The target is uroporphyrinogen-III synthase from Inhella.

Target sequence: MPVSHWADKPPLVLTRPAAQQAAWQEALTALGVTVVGWPMIDIAPAHDPKSLTRAWHRLPDVDLVFFASPNAVAAVMAACPPGKVWPERAWAACVGPGSAEALRAAGVPSHKVLSPPSNGAQFDSEALWPILQRLAPWAGKAVLLLRGQGGREWLADRLRADGAFVEAEAVYQRQCPRPNAEQAAILQTLMAAQPEPLWLLSSSEAVSHWQTLAGPLPPLPVLATHPRIAAAARAAGLRVTEVLPTVQAVADAWHLHVAVPRQGGPAAP

Starting nanobody, numbered sequentially along the chain: QLQLVESGGGLVQAGGSMRLSCAASRVSGIMSMGWHRQAPGKQRELVAKIIEQFTYYADSVKGRFTISRDNTKNTVYLQMNSLKVEDTAVYYCAALDTRDREEYWGQGTQVTVSS

Folding the sequences together gives this model.
Amino acid sequence: MPVSHWADKPPLVLTRPAAQQAAWQEALTALGVTVVGWPMIDIAPAHDPKSLTRAWHRLPDVDLVFFASPNAVAAVMAACPPGKVWPERAWAACVGPGSAEALRAAGVPSHKVLSPPSNGAQFDSEALWPILQRLAPWAGKAVLLLRGQGGREWLADRLRADGAFVEAEAVYQRQCPRPNAEQAAILQTLMAAQPEPLWLLSSSEAVSHWQTLAGPLPPLPVLATHPRIAAAARAAGLRVTEVLPTVQAVADAWHLHVAVPRQGGPAAP
Amino acid sequence: QLQLVESGGGLVQAGGSMRLSCAASRVSGIMSMGWHRQAPGKQRELVAKIIEQFTYYADSVKGRFTISRDNTKNTVYLQMNSLKVEDTAVYYCAALDTRDREEYWGQGTQVTVSS
Repeated sequence: MPVSHWADKPPLVLTRPAAQQAAWQEALTALGVTVVGWPMIDIAPAHDPKSLTRAWHRLPDVDLVFFASPNAVAAVMAACPPGKVWPERAWAACVGPGSAEALRAAGVPSHKVLSPPSNGAQFDSEALWPILQRLAPWAGKAVLLLRGQGGREWLADRLRADGAFVEAEAVYQRQCPRPNAEQAAILQTLMAAQPEPLWLLSSSEAVSHWQTLAGPLPPLPVLATHPRIAAAARAAGLRVTEVLPTVQAVADAWHLHVAVPRQGGPAAP
Repeated sequence: QLQLVESGGGLVQAGGSMRLSCAASRVSGIMSMGWHRQAPGKQRELVAKIIEQFTYYADSVKGRFTISRDNTKNTVYLQMNSLKVEDTAVYYCAALDTRDREEYWGQGTQVTVSS
């Protein structure tokens, strides 16, 4: 499809990993959004191929398993040995409603899933921490953190300070995309397009990867789904609006974006 | 009710290749899709599974079989290369529905590998 047909309604550009795009595109299209995907993060298998084997081996012996992202849930559950069930002693903790839903669907009992409330305003480790604090003391407890390479240490540090034995496994990697010539040309066209597309950022690493792929970024309009993403985007010179990480909040922001009058148009609708 | 429609299967010579397809009746709300097989007189066993871009393979098929997913159609494929007589089985597509947390199965398709 030629990019020029977007001149009437600038698209919302989804930067999330390719495998996570279809559900978002379907839901946004149902809300009338013109949406395209340009993934700024590739998700790849763990650097160490035995990390998932070790994670599953440790599971019966831990009191808490923390899934740092939906990617960790997907990686771990795809590697689930045949016939394995979630051990009764282990809590399964995560920070977002999508991860919580995936854990429940994978067979983790609902009462063992810990996450910030799905109708809340904050989906991160800081929001999870009070929930963990209400449970039994963590001193002497075994905790397994399942994350991507180079994740935050905030939660691990808090649990260790409370006396827990914390182990971490990197169960997937985030990589900068390596676009072919066609994909690179599409990126440049979207960055130069008028009216401006609106870019949805779902990770601060997407900003770093964008700078790697395109160099210094012009002050393009972006939506950031978390304050840390917003900070990274502002540091890169982008024009940031913060939104909840929900289809409805993103769609609302896009409809506002396309409703803004354009310079040079005498009678825009 | 999630429905799975399988295609492919049939007779193939040892060393040959075959591709199975499974289309789900719904695009969203499916956590995982995969393939199981049941050889005569044996228990059904997991062959391959995919969740987003993460895959799992039984040891008996690693390096020979590849599972993939069409993100636009919610269709999963099993590419089977270097087929052996012991791969002869009924192959079933399975999907885990996040909405009701139930596993759904296709009708099965016969794969027969002749020597």

All structures here are predictions, and effects on binding are computed from them, not measured.

## Step 1: E52→N

In the binder's CDR2, E52 rests against target A19 and A74 and hydrogen-bonds to target Q20. With E52→N, the nanobody is predicted to bind better than the starting design, and it becomes the template for further swaps.

N52 keeps both alanine contacts but gives up the hydrogen bond, and binder Q53 eases away from target I43. A shorter, neutral side chain may be cheaper to bury beside two helical alanines than a carboxylate.

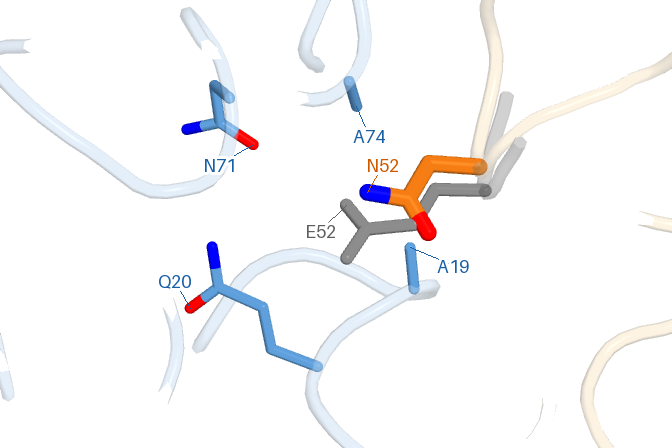
E52→N near target A19, Q20, N71 and A74, with the old side chain gray, the new one orange and target residues blue. Throughout, dashed lines are the polar contacts of just the one model drawn; the description keeps to bonds found in a majority of the models.

## Step 2: F54→L

Binder F54, also in CDR2, lies against target I43 and Y172, both in strands, and helical A74 and A75. With F54→L, modelled binding is far weaker than the template's.

The variant cannot be placed reliably on the target and is dropped. Leucine is hydrophobic too, so this patch probably needs the breadth or flatness of the ring.

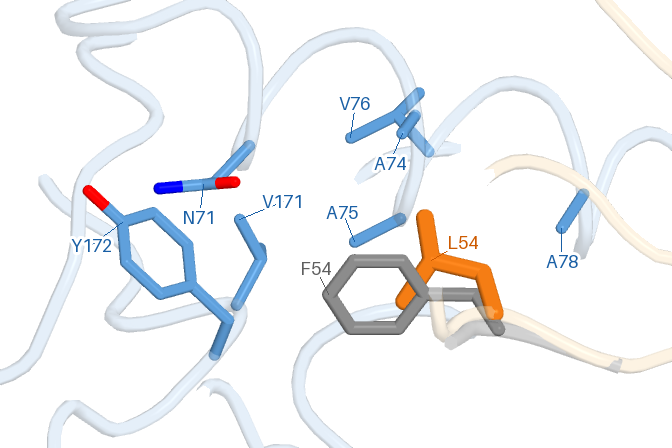
F54→L overlaid on the template's pose, near target N71, A74, A75 and Y172.

## Step 3: S28→V, N52→M, T98→I

Binder S28 in CDR1 touches target A23 and hydrogen-bonds to E26. Binder N52 meets target A19 and A74, while T98 in CDR3 meets target E101 and A105. The predicted effect of swapping all three is strongly unfavorable, and the template stays.

No dependable pose emerges. Each swap replaces a polar group with a nonpolar one, and valine cannot supply serine's hydrogen bond, but their separate effects are unknown.

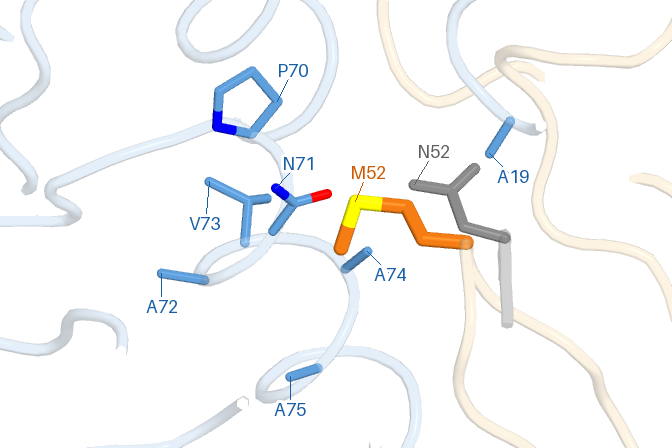
N52→M overlaid on the template's pose, near target A19, P70, N71 and A74.

## Step 4: T98→R

Binder T98, which contacts E101 and A105 on a target helix, becomes arginine. The computed interaction weakens, so threonine is kept.

R98 retains both contacts, adds target A102 and forms a salt bridge with target E101. Binder Q53 also regains target I43. These gains do not explain the result, though immobilizing and desolvating a long charged side chain may cost more than the bridge returns.

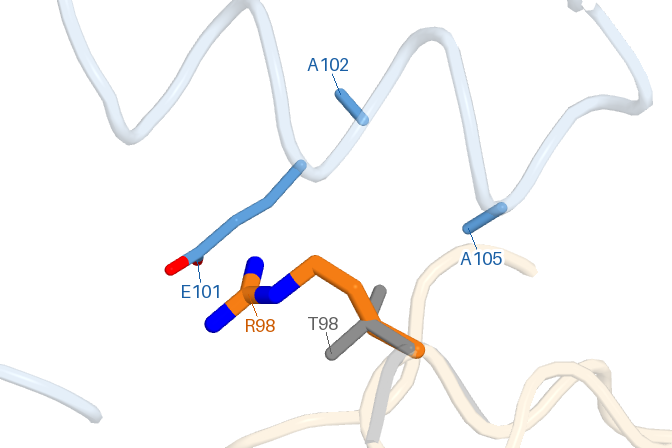
T98→R beside target E101, A102 and A105.

## Step 5: F54→I

Isoleucine replaces the binder ring that spans target I43, A74, A75 and Y172. F54→I gives a much poorer predicted binder than the template and is set aside.

Its position on the target is uncertain. With both leucine and isoleucine faring badly, hydrophobicity alone seems insufficient at position 54.

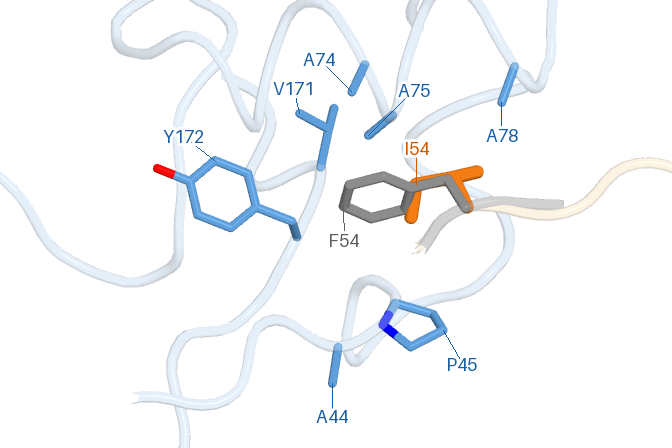
F54→I overlaid on the template's pose, near target A74, A75, A78 and Y172.

## Step 6: V27→S, I51→L, Q53→L

Binder I51 sits on target A74, M77 and A78. The other two are peripheral: binder V27 grazes target A22, and binder Q53 skims target A18, A19 and I43. The triple variant is expected to hold the target far more weakly, and the template is unchanged.

There is no trustworthy pose to inspect. Altered branching at position 51 could spoil a close fit against the helix, but the other swaps may contribute.

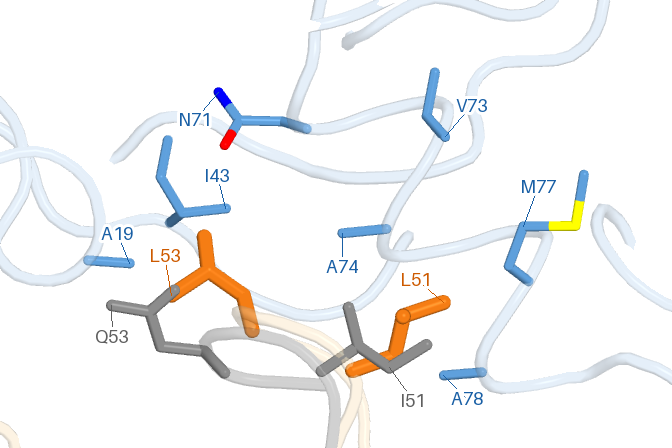
I51→L and Q53→L overlaid on the template's pose, near target A19, I43, A74, M77 and A78.

## Step 7: M31→F

In CDR1, binder M31 covers a nonpolar patch of target M77, A105 and A106. The computed effect of M31→F on binding is favorable, and F31 joins the template.

The ring keeps those contacts and also reaches target A102. Small alanine side chains leave a helix surface accessible, and a broad, rigid ring plausibly covers it better than flexible methionine.

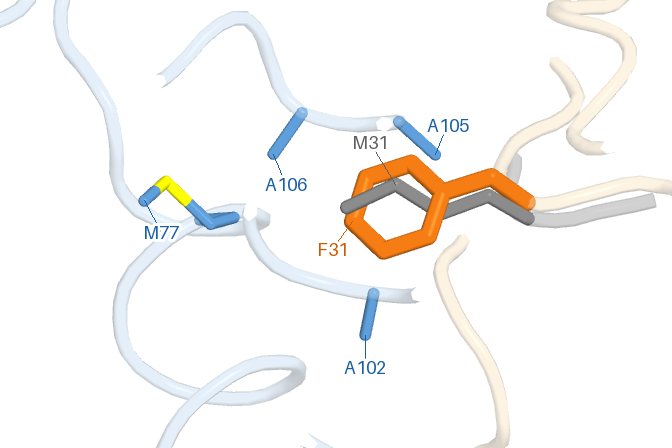
M31→F beside target M77, A102, A105 and A106.

## Step 8: F31→Y

This swap adds a hydroxyl to the binder ring lying on target M77, A102, A105 and A106. The modelled interaction is weakened, and F31 stays.

Y31 holds the alanines but loses target M77. The hydroxyl may be poorly accommodated on this nonpolar surface, or may nudge the ring out of position.

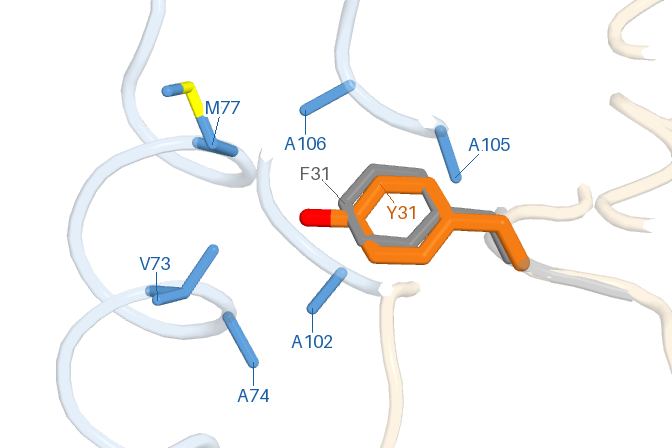
F31→Y among target V73, A74, M77, A102, A105 and A106.

## Step 9: K49→E

Binder K49 in CDR2 hydrogen-bonds to the backbone of target M77 and leans on A78. K49→E is predicted to make a far poorer binder than the template and is not kept.

The prediction settles on no reliable complex. Lysine can donate a hydrogen bond to a backbone carbonyl and charged glutamate cannot, which may account for the loss.

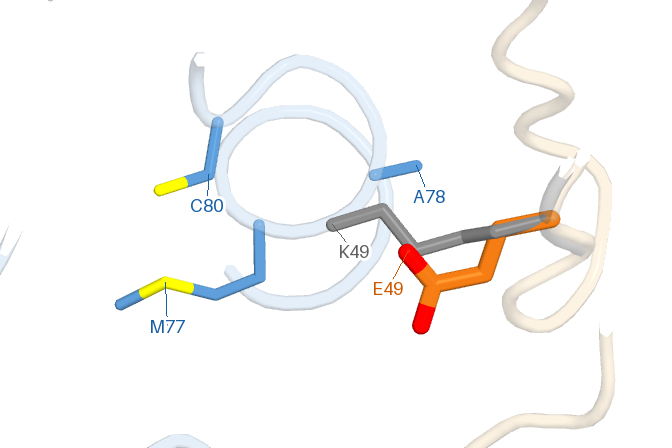
K49→E overlaid on the template's pose, near target M77, A78 and C80.

## Step 10: K49→V

The same binder lysine, with its links to target M77 and A78, becomes a short, nonpolar valine. Computed binding is far weaker than in the template, which retains K49.

Again the pose is unresolved. Since a neutral replacement also fares badly, the likely issue is the loss of lysine's reach and charged donor group.

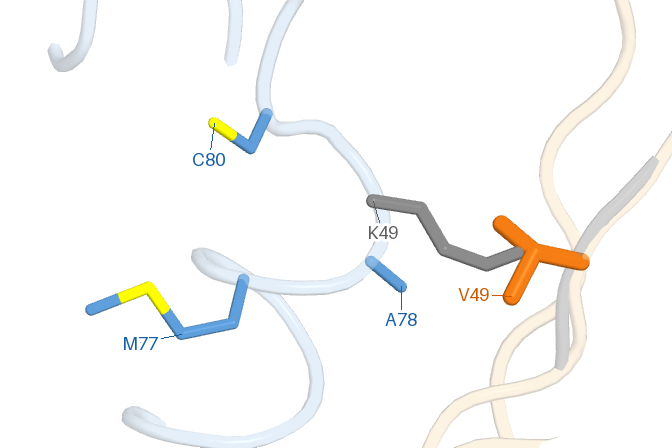
K49→V overlaid on the template's pose, near target M77, A78 and C80.

## Step 11: S28→R, I51→R, Y56→D

Binder S28 hydrogen-bonds to target E26, binder I51 contacts target A74, M77 and A78, and binder Y56 rests on target P82. Together, the three charged replacements have a strongly unfavorable predicted effect and are discarded.

No credible binding arrangement is found. Arginine on the nonpolar patch under position 51 is a plausible cause, though this step does not isolate it.

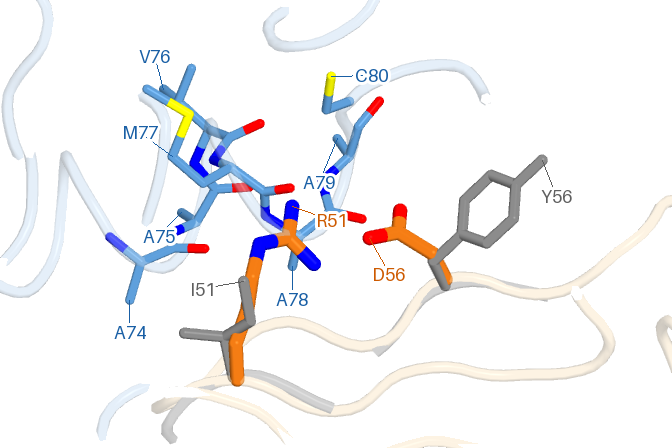
I51→R and Y56→D overlaid on the template's pose, near target A74, M77, A78 and C80.

## Step 12: Y56→G, L96→I, R99→N

Binder Y56 in CDR2 lies against target P82. In CDR3, L96 only brushes target A105, and R99 only brushes target E26. With these swaps, the predicted interaction is greatly strengthened, and all three enter the template.

G56 lightly touches target A78, I96 stays at the edge of target A105, and N99 has no lasting contact. Binder T98 loses its packing against target A105. The contacts do not explain the gain. Glycine might let CDR2 settle more comfortably, but no single swap can be credited.

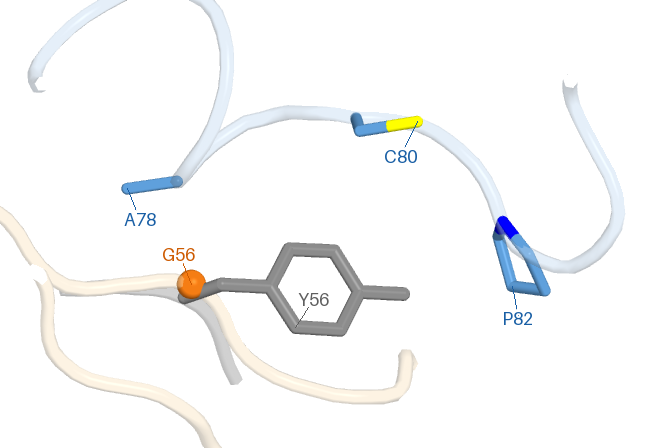
Y56→G near target A78, C80 and P82.

## Step 13: G56→L

Binder G56, which just reaches target A78, gains a branched side chain. G56→L yields a much poorer binder in the prediction, so glycine remains.

The variant has no well-defined pose. Leucine may crowd the interface, or the loop may need a backbone shape that glycine adopts more easily.

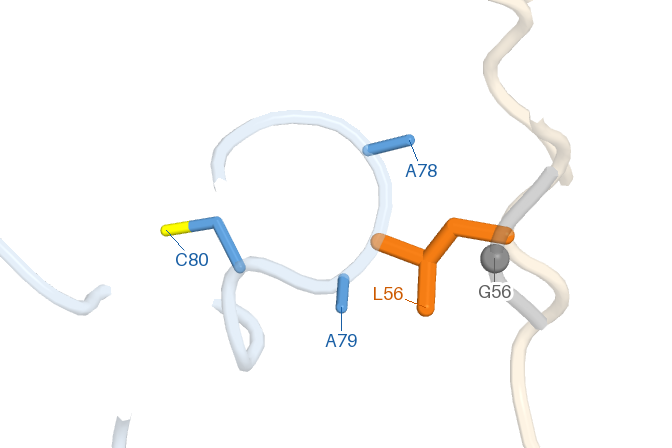
G56→L near target A78, A79 and C80.

## Step 14: N52→W, Q53→L, T55→M

All three swaps fall in the binder's CDR2, where N52 meets target A19 and A74, Q53 now rests on target I43, and T55 grazes target A78. The variant's modelled hold on the target is far weaker than the template's, and it is dropped.

W52 adds target Q20, P70 and N71, L53 adds target A44, and M55 remains marginal. The wider footprint does not account for the loss. Tryptophan's bulk might strain the loop, but its effect cannot be separated from the others.

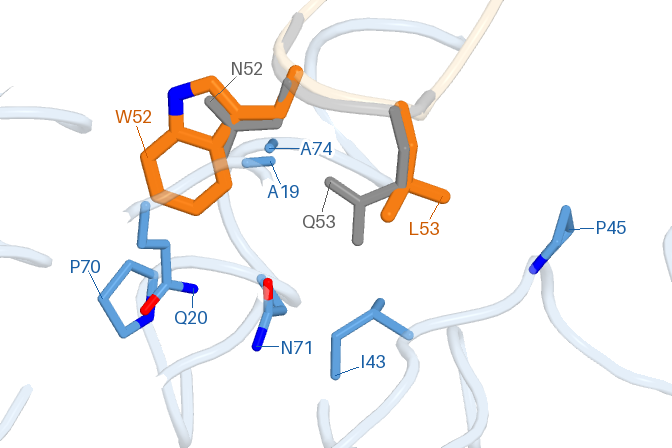
N52→W and Q53→L among target A19, Q20, I43, P70, N71 and A74.

## Step 15: F31→N

In the current template, binder F31 covers target A102, A105 and A106. The computed effect of F31→N is strongly unfavorable, and the ring is kept.

N31 touches only target A105. A small polar amide probably leaves much of this nonpolar surface uncovered.

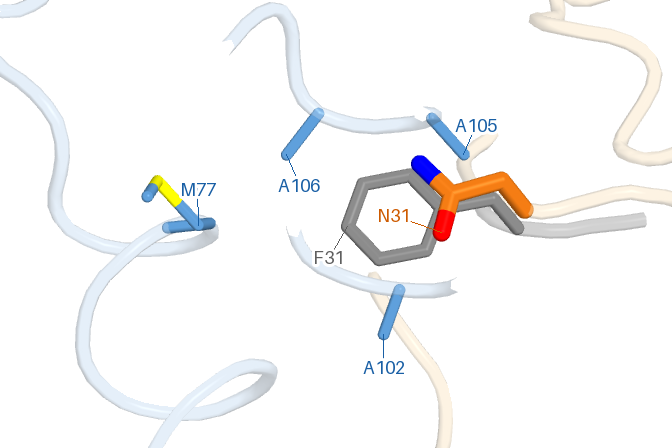
F31→N beside target M77, A102, A105 and A106.

## Step 16: F31→G, S32→Y, N52→A

Binder F31 lies on target A102, A105 and A106, its neighbor S32 makes no consistent contact, and binder N52 meets target A19 and A74. With the three swaps, the predicted interaction is greatly weakened, and the template stands.

Neither G31 nor Y32 engages the target steadily, and A52 scarcely reaches target A19 and A74. Losing the ring fits the result of step 15, although the other swaps may add to the damage.

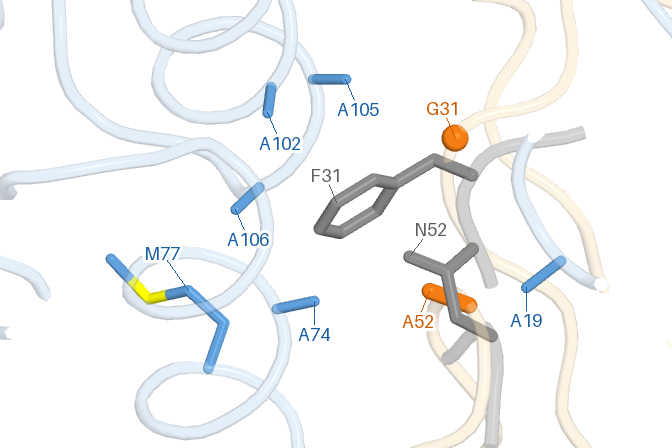
F31→G and N52→A near target A19, A74, M77, A102, A105 and A106.

## What the predictions favor

The best of the series is the step 12 variant, predicted to bind far better than the start. It carries M31→F, E52→N, Y56→G, L96→I and R99→N, and its interface is modelled with confidence.

Final sequence: QLQLVESGGGLVQAGGSMRLSCAASRVSGIFSMGWHRQAPGKQRELVAKIINQFTGYADSVKGRFTISRDNTKNTVYLQMNSLKVEDTAVYYCAAIDTNDREEYWGQGTQVTVSS

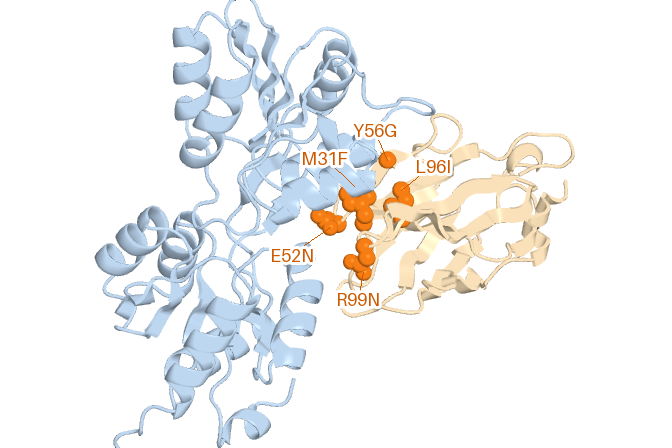
The final complex, with the target pale blue, the binder pale orange and side chains that differ from the start as orange spheres.

The predictions favor two phenylalanines on the binder: F54 against target I43, N71, A74, A75 and Y172, and F31 against target A102, A105 and A106. They also favor lysine at binder position 49, hydrogen-bonded to the target's M77 backbone, and neutral asparagine over glutamate at 52. Glycine is much preferred to leucine at binder position 56.

Binder I51 supplies nonpolar packing on target A74, M77 and A78, and binder S28 supplies a hydrogen bond to target E26. Both look worth keeping, though they are only ever swapped in combination.

On the binder, the predictions argue against leucine or isoleucine at 54, polar groups at 31, acidic or short nonpolar residues at 49, and arginine at 98. Added contacts, even a salt bridge, do not reliably improve predicted binding. This alanine-rich site appears to reward well-fitted nonpolar rings, supported by a few well-placed hydrogen bonds.